# Side-chain substitutions in a minibinder against an AA9 lytic polysaccharide monooxygenase

The surface this binder covers is made mostly of loops, rich in aromatic and polar side chains, together with a helix near the target's N terminus. The target is a fungal AA9 family lytic polysaccharide monooxygenase, and the binder is a helical protein of 79 residues.

Target sequence: MAHKTLALATALLAAPFAHGHYIFSQLIVNDQPVGTDYTYIRKNTNTYMPSFTQDVINSSNLICNQGAQRATAETYEVKAGDKIGFKLWYNEFIEHPGPAFVYMSKAPGDVASYDGTGDWFKAYENGVSGSASEDTNWGTWQKDRIEFTINPEIPDGDYLVRPEHIAIHEAHVGKAQFYMECAQLRVTGGGNGTPGPLVKIPGLYSAEDPGIAFNKWAPNGAAEYVMPGPAVWGGGASSNIAASGGSNTSSAASAAEDSGLTAATTGQTSEGASSRGHAGSRAPGSGFGVSRVVGRTFQRVEDLP

Starting binder: MFTEKEILKEYKEFALEFAKQPGFEDVFDMDAIKEFAEGMDENTTMEDVEEFLDDVFDDEEDLEYFLNNFRNFLKQKEQ

Predicted complex (target, then binder):
């Protein structure tokens, strides 16, 4: 009989240092949840796991995560100017340092059949206020969601809407963690705006971008953080506006690049790359039944030698 | 600060709630998690729970993710 007494009690006592993974699964519209998890957000096969720089930076999996370019979800109708939220699943919080973004791509027709290979623009970003070495200076620290307001001048149509968080705590060794999902929205009541700058996903990022290969652990303090990707549509510069928490610009208003407003997102921190779905955990090799012993001791991934 | 009895009580409540959550039925054995939690009583020990978790979780990342959700559940109880 395996004795695990130390593992559970020790794991619970280590809660302040826990690093969890997370997933944007629940759409929020004007502070109200709509549907359930994955009703309007495409389900992916990577589940709560991040994608790492070297695996995803030039892959189509960067678009809507693994397996979600053709995943089925419903399409939710919203108005231009609506507040949109992407809540993490169940009890998750963003507890990794790093920037958050929302990108949007207008489908050429029905978004349900759109794979996201067209043009994208950045609708929202939330960076760091003060030193990038301090996790609590990141606007998404301990948030359970990313929120933004749809620019009221957005053209009507069907859109993929892509929340993204890039965890940068291991970015210095080429292991930035990309968390992204795609919601399906139909926007009405918009205007005649011209969204841009336009980019492709993949293609918008390089593994060598200073905000993706970032070293928060630099001995003399982290460098000024340079936001990756294009400028926010209607919002001015897309990078190096880390002088205040006001890098949280609403894409709809972008009234000032350093307004001081902070996006209210919370989440869990997480480390590691490993198994994808629970289906892999129940593979025939494990002899799955009511008792499924793998002989593994309980340990946090980041605590392993 | 939680005693062992308090941790076990909170774990039972957490596990029953976790097993109802949609979206991850192909990642977690929600039926097994629910069934074990429903069978917990005053004779259930920390070791019983840890043995169950070792048995039902094949993947270290899945177990860490599950336990992190429990830690967050406990944080909400302390408020």
């Amino acid at each position: 009989m395996a004795h695990k007494t130390l593992a559970l009690a020790t794991a619970l006592l280590a809660a302040p240092f826990a690093h969890g993974h997370y997933i944007f699964s629940q759409l929020i519209v004007n502070d109200q949840p709509v549907g359930t998890d994955y009703t309007y957000i495409r389900k992916n096969t990577n589940t709560y796991m991040p994608s790492f720089t070297q695996d995803v930076i030039n892959s189509s999996n960067l678009i809507c995560n693994q397996g979600a370019q053709r995943a089925t979800a419903e399409t939710y109708e919203v108005k231009a100017g609506d507040k949109i939220g992407f809540k993490l699943w169940y009890n998750e919080f963003i507890e990794h340092p790093g920037p958050a973004f929302v990108y949007m791509s207008k489908a050429p027709g029905d978004v349900a059949s759109y794979d996201g290979t067209g043009d994208w623009f950045k609708a929202y970003e939330n960076g760091v206020s003060g030193s990038a070495s301090e996790d609590t200076n990141w606007g998404t620290w301990q948030k359970d969601r990313i929120e933004f307001t749809i620019n009221p001048e957005i053209p009507d149509g069907d859109y993929l809407v892509r929340p993204e968080h890039i965890a940068i705590h291991e970015a210095h060794v080429g292991k930035a963690q990309f968390y992204m999902e795609c919601a399906q929205l139909r926007v009405t009541g918009g205007g005649n705006g011209t969204p841009g700058p336009l980019v492709k996903i993949p293609g918008l990022y390089s593994a060598e971008d200073p905000g993706i290969a970032f070293n928060k652990w630099a001995p003399n303090g982290a460098a000024e953080y340079v936001m990756p990707g294009p400028a926010v549509w209607g919002g001015g510069a897309s990078s190096n506006i880390a002088a205040s928490g006001g890098s949280n610009t609403s894409s709809a208003a972008s009234a000032a690049e350093d307004s001081g407003l902070t996006a209210a997102t919370t989440g869990q921190t997480s480390e590691g790359a490993s198994s994808r779905g629970h289906a892999g955990s129940r593979a025939p090799g494990s002899g799955f039944g009511v008792s499924r012993v793998v002989g593994r001791t309980f340990q946090r991934v980041e605590d392993l030698p | 600060m939680f005693t062992e009895k308090e941790i076990l009580k909170e774990y039972k409540e957490f596990a029953l709630e976790f097993a109802k959550q949609p979206g991850f039925e192909d990642v977690f054995d929600m039926d097994a998690i629910k069934e074990f939690a429903e069978g917990m009583d005053e004779n259930t020990t920390m070791e019983d729970v840890e043995e169950f978790l070792d048995d039902v979780f094949d993947d270290e990342e899945d177990l860490e993710y599950f336990l992190n959700n429990f830690r967050n559940f406990l944080k909400q109880k302390e408020q």

All structures and binding outcomes here come from computational prediction, not from measurement.

Helix 1 of the binder and the loop after it lie against target W89 and Y90. Helix 3 meets the target's N-terminal region, and helix 4 runs past target Y48, N91 and E92. Each variant is built from and compared with the parent sequence, meaning the best design up to that point. Residues belong to the binder unless marked as the target's.

## 1. D54Y and N72W

With D54Y and N72W, predicted affinity declines from that of the parent sequence. In helix 3, D54 forms a salt bridge with target K4, whereas tyrosine finds no lasting partner. In helix 4, W72 reaches target E95 but gives up the asparagine's hydrogen bond to the backbone of target N91. The binder shifts, and N69 loses its bond to that backbone too. Lost polar pairings may explain the decline, though neither substitution can be singled out.

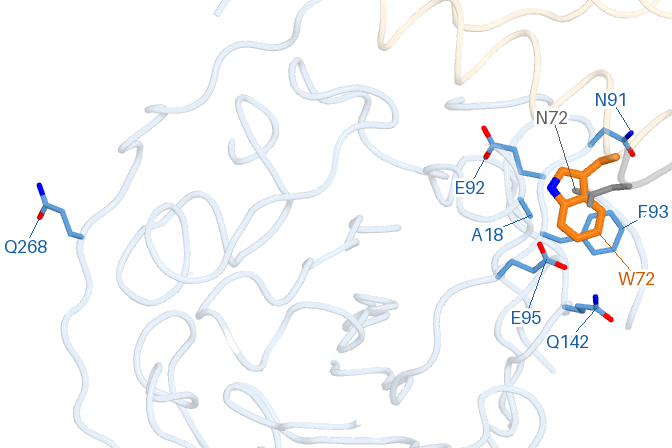
N72W near target N91, F93 and E95, with the old side chain gray, the new one orange and target residues blue. Throughout, dashed lines are the polar contacts of just the one model drawn; some don't hold up in repeat predictions, and the text doesn't count them.

## 2. F24L

Versus the parent sequence, F24L is predicted to bind far better. In the loop after helix 1, F24 touches target I23, T47, Y48 and W89, while leucine keeps only I23 and W89. The binder resettles, bringing M30 against target W89 and helix 3 against target L6 and A9. A smaller hydrophobic side chain probably lets the surrounding surfaces fit together better. F24L is carried forward.

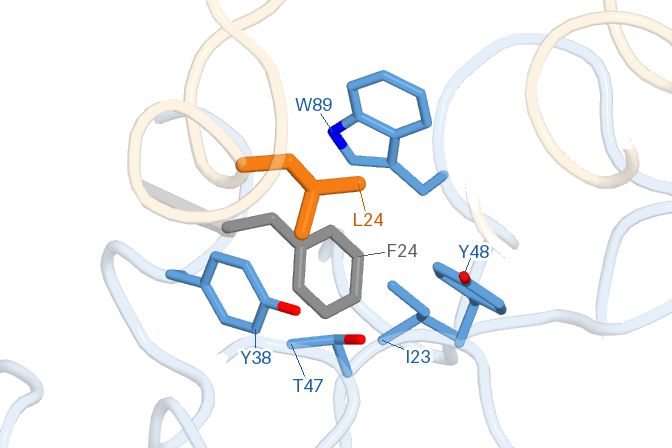
F24L among target I23, Y38, T47, Y48 and W89.

## 3. E61D and Y65H

The modelled interaction of the variant with E61D and Y65H gains strength over the parent sequence. Both sit in helix 4. Position 61 keeps its backbone hydrogen bond to target Y48, while its packing moves to target M49. H65 leaves target W89, stays against target H21 and Y48, and hydrogen-bonds to target E92. The compact polar ring may suit this spot, but the gain belongs to the pair, and both are carried forward.

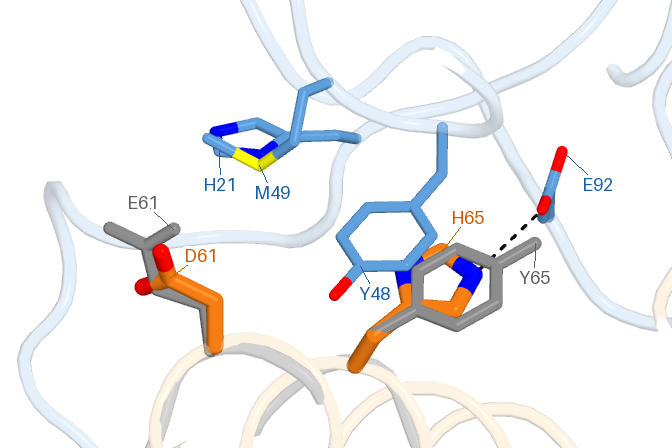
Y65H and E61D near target H21, Y48, M49 and E92, with the old binder laid onto the new pose.

## 4. L24F and H65Y

The next substitutions are L24F and H65Y, and predicted affinity worsens greatly. Both restore starting residues. F24 again reaches target T47 and Y48, and Y65 trades target H21 for W89 while still bonding to target E92. R71 loses a hydrogen bond to the backbone of target A11. The larger rings may crowd the area around target Y48 and W89, in line with the result for F24L alone.

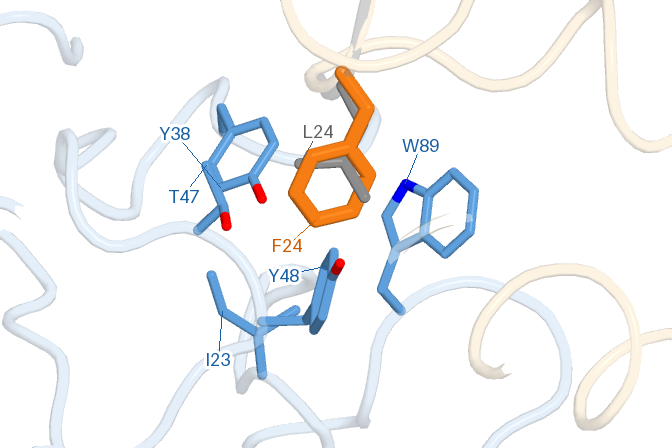
L24F among target I23, T47, Y48 and W89, with the old binder superposed on the new pose.

## 5. L24S and L53T

If L24S and L53T are introduced, binding is expected to weaken greatly. Serine loses the leucine's contact with target I23 and only grazes target K43 and W89, and nearby P22 loses its backbone hydrogen bond to target W89. In helix 3, T53 gives up a faint contact with target L8. Serine is probably too small and polar for its site, though the threonine may contribute.

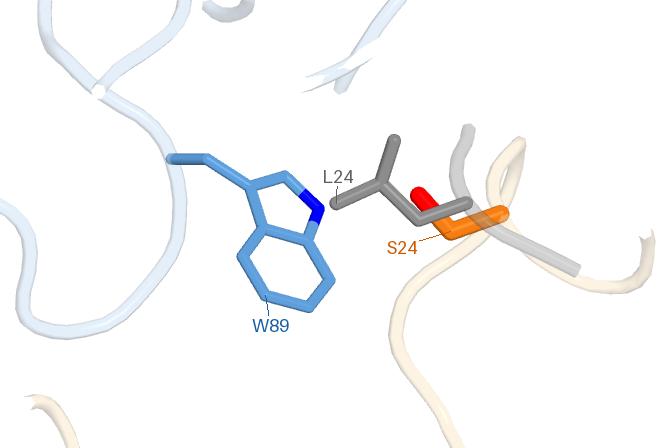
L24S beside target W89, with the old binder laid onto the new pose.

## 6. D61G and N72Y

For D61G with N72Y, computed affinity falls below that of the parent sequence. Glycine keeps the backbone bond to target Y48, but has no side chain to meet target M49 and tends to destabilize helices. Y72 hydrogen-bonds to target E95 in place of the backbone of target N91. R71 also pairs with target E95, while N69 and Q76 lose their hold on target N91. Both variants with an aromatic residue at 72 fare worse, but each carries another substitution.

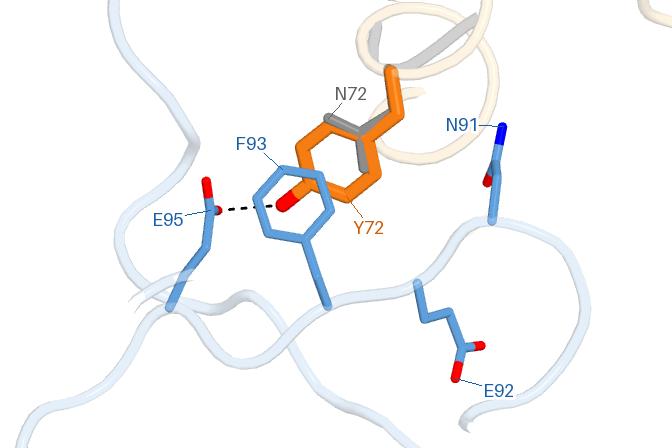
N72Y near target N91, E92, F93 and E95, with the old binder superposed on the new pose.

## 7. F18P and D54N

Compared with the parent sequence, the variant with F18P and D54N is predicted to bind far worse. It cannot be placed reliably on the target, so its contacts are unknown. In the parent, F18 rests against target W89 and Y90, while D54 only brushes target K4. Proline removes an aromatic ring and is likely to disrupt helix 1, making it the more plausible cause, though it is not tested alone.

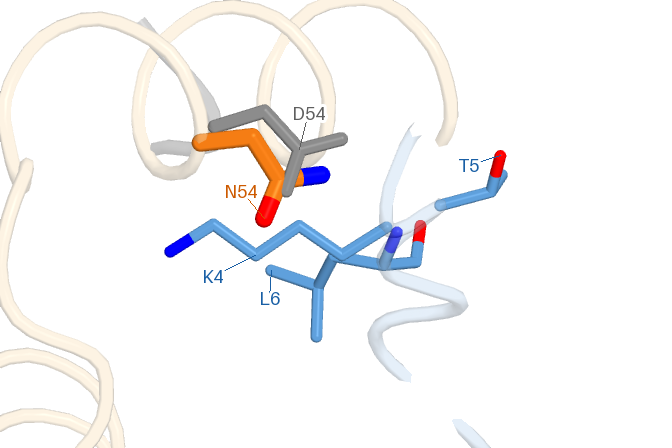
D54N near target K4, T5 and L6, with the variant laid onto the earlier design's pose.

## 8. H65R

The H65R variant's predicted interaction loses strength against the parent sequence. Arginine hydrogen-bonds to the backbone of target H19 and H21 but abandons the histidine's bond to target E92. As the binder moves, F14 leaves target Y90 and D61 loses its backbone bond to target Y48. The long side chain seems to win its new bonds at the expense of existing ones.

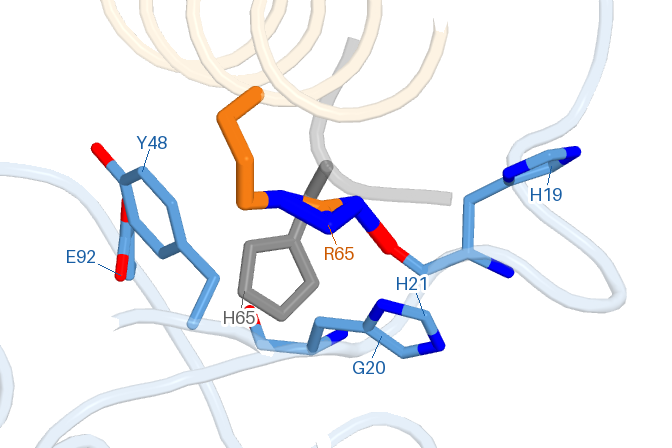
H65R near target H19, G20, H21, Y48 and E92.

## 9. L24Y

Next comes L24Y, and predicted affinity worsens. Tyrosine keeps the leucine's contacts with target I23 and W89, adds target T47 and Y48, and hydrogen-bonds to target E92. As with phenylalanine, touching more of the target does not help, which suggests that an aromatic ring is too bulky here.

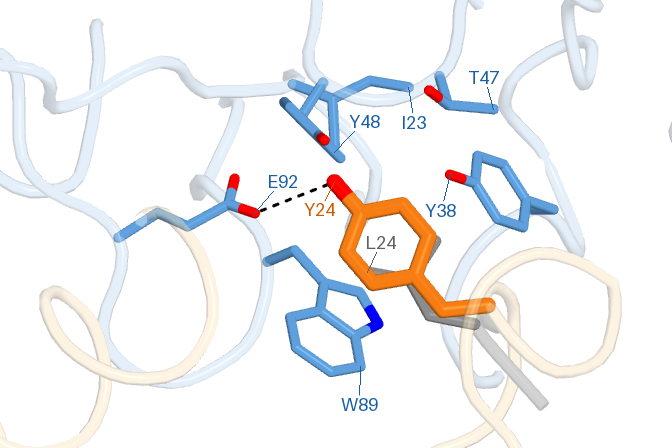
L24Y among target I23, T47, Y48, W89 and E92.

## 10. E64D

If E64D is introduced, binding is expected to stay about the same. E64, in helix 4, only skims target A18, and the shorter aspartate has no consistent partner. The charge is preserved and little is lost, so the parent sequence is retained.

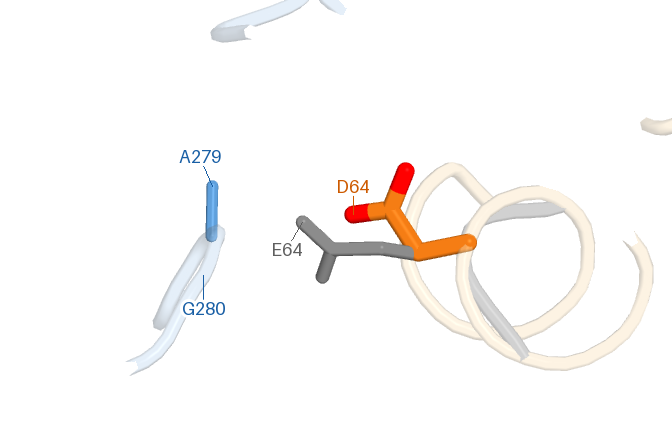
E64D near target A279 and G280, with the old binder laid onto the new pose.

## 11. V27S and Q76L

With V27S and Q76L, modelled affinity declines from the parent sequence. Loop residue V27 rests on target T47, whereas serine hydrogen-bonds to target R282, and neighbouring D26 loses its salt bridge to target K43. In helix 4, leucine cannot reproduce the hydrogen bond from Q76 to target N91. Either loss of a well-matched partner could account for the result.

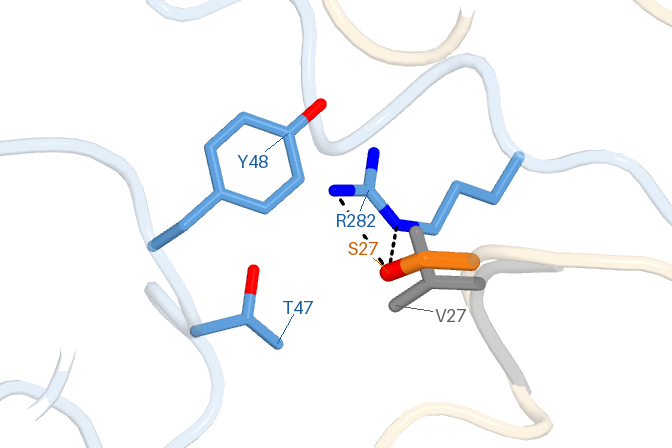
V27S with target T47, Y48 and R282, the old binder superposed on the new pose.

## 12. N69D

Versus the parent sequence, N69D is predicted to bind worse. N69, in helix 4, hydrogen-bonds to the backbone of target Y90 and lies against target Y90 and N91. Aspartate loses the Y90 contacts, although its backbone bonds to target N91. It also puts a negative charge close to target E92, and that repulsion is a likely cause.

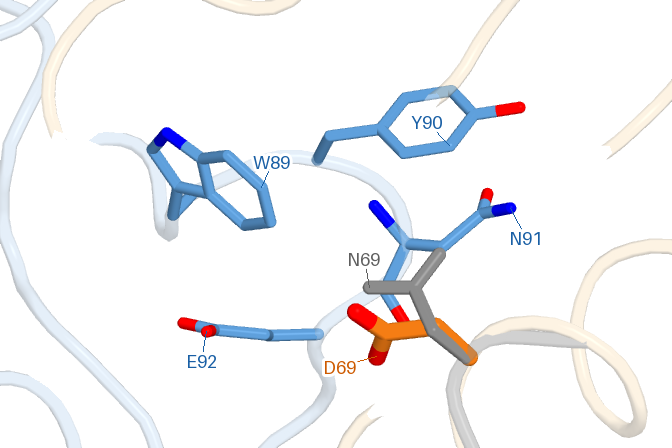
N69D near target W89, Y90, N91 and E92, with the old binder laid onto the new pose.

## 13. F2Y

The interaction of the F2Y variant keeps about the predicted strength of the parent sequence. Position 2, in the N-terminal loop, does not engage the target with either ring. A shift brings L63 against target K4 without evident benefit, and the substitution is not kept.

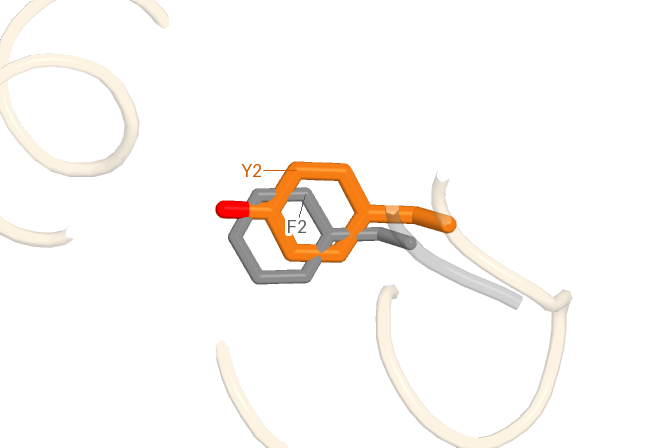
F2Y, with the old binder superposed on the new pose and no target residue close enough to draw.

## 14. F28D

The substitution here is F28D, and computed affinity worsens. Loop residue F28 makes only glancing contact with target Y48, and aspartate makes none that persists. The binder rearranges, and D61 loses its backbone bond to target Y48. So faint an original contact hardly explains the decline; the phenylalanine may help support the binder's own loop.

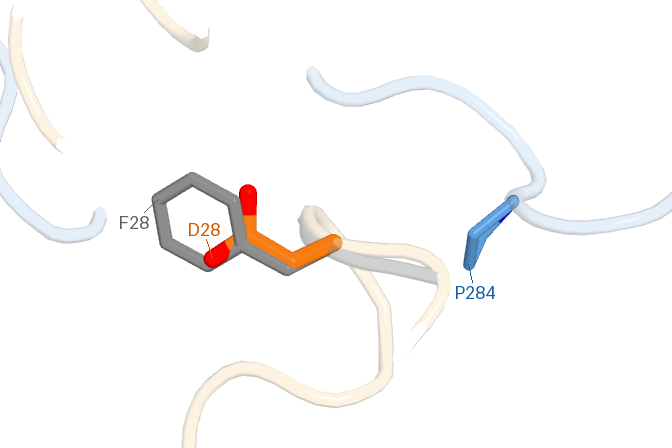
F28D near target P284, with the old binder laid onto the new pose.

## 15. N69L

If N69L is introduced, binding is expected to improve. Leucine gives up the asparagine's hydrogen bond to target Y90 and nestles against target W89, N91 and E92, while its backbone bonds to N91. F36 also meets target F298. Aspartate makes the same backbone bond yet fares worse, so the gain probably comes from an uncharged, hydrophobic side chain beside the target's tryptophan. N69L is carried forward.

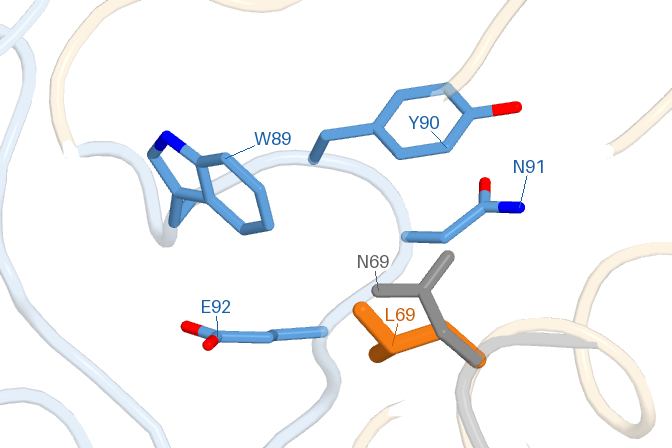
N69L against target W89, Y90, N91 and E92, with the old binder superposed on the new pose.

## 16. V56S

For V56S, predicted affinity shows no real departure from the parent sequence. V56, in helix 3, has no regular partner on the target, and serine only brushes target F288, G289 and V290. Such light contact apparently adds little, and valine stays.

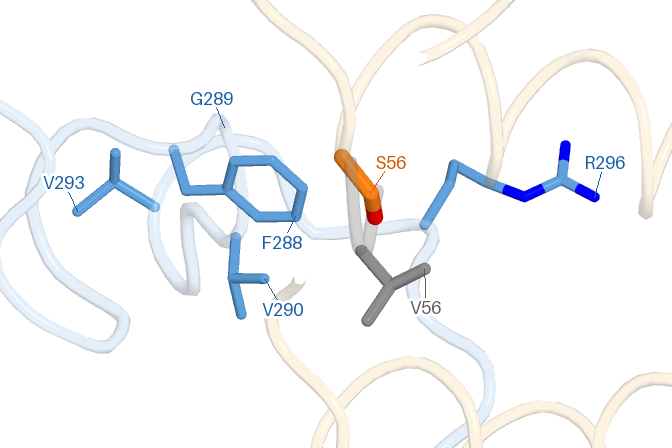
V56S near target F288, G289 and V290.

## 17. D59Y

Compared with the parent sequence, D59Y is predicted to bind about equally well. In the loop before helix 4, D59 grazes target G287, and tyrosine finds no stable contact. F36 leaves target F298 with no apparent cost, suggesting that this contact is dispensable. The substitution is not kept.

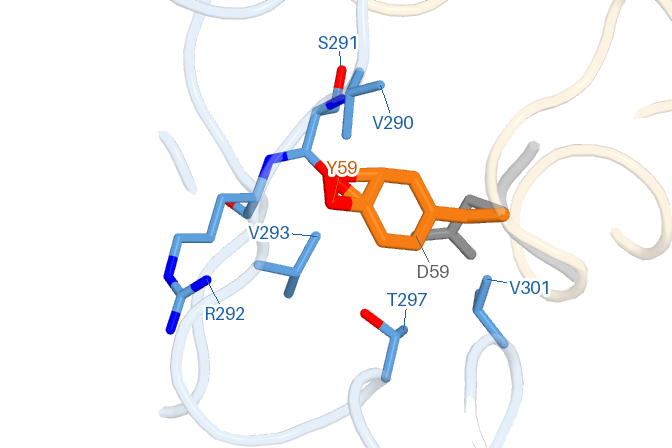
D59Y near target V290, S291, R292 and V293, with the old binder laid onto the new pose.

## The final design and what the target favors

The best design is the variant from step 15, carrying F24L, E61D, Y65H and N69L. It is predicted to bind far better than the starting binder, with a confidently modelled interface.

Final binder: MFTEKEILKEYKEFALEFAKQPGLEDVFDMDAIKEFAEGMDENTTMEDVEEFLDDVFDDEDDLEHFLNLFRNFLKQKEQ

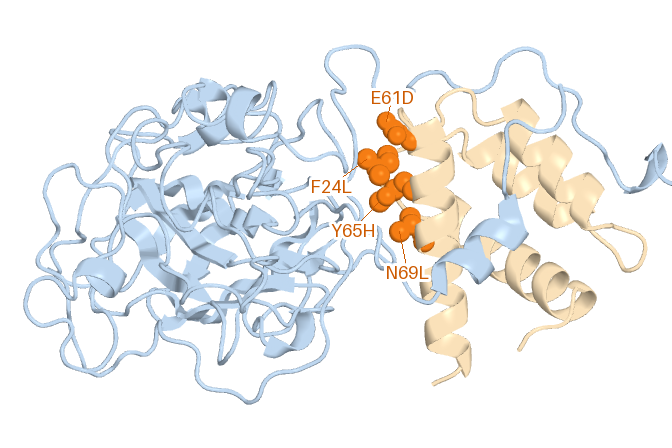
The whole final complex, with the target pale blue, the binder pale orange and side chains that differ from the start as orange spheres.

The predictions favor an interface built around target W89 and Y90, covered by F14, F18, Q21 and M30 together with leucines at 24 and 69. Those leucines have the clearest support, since each improves predicted binding on its own. Position 24 appears to need a medium-sized aliphatic side chain, and position 69 a hydrophobic one that brings no negative charge to target E92.

Around this core, the favored design keeps a compact polar ring at 65 bonded to target E92, aspartates at 61 and 62 against target Y48, and amides at 72 and 76 bonded to target N91. V27 covers target T47, and D26 pairs with target K43. Evidence for these positions is less direct, because most are changed only in pairs or not at all. Positions 2, 56, 59 and 64 tolerate the substitutions tried.

The predictions argue against aromatic rings at 24, arginine at 65, and aspartate at 28 or 69. More tentatively, they disfavor serine at 24, proline at 18, large rings at 72, and any substitution that gives up the hydrogen bonds to target N91.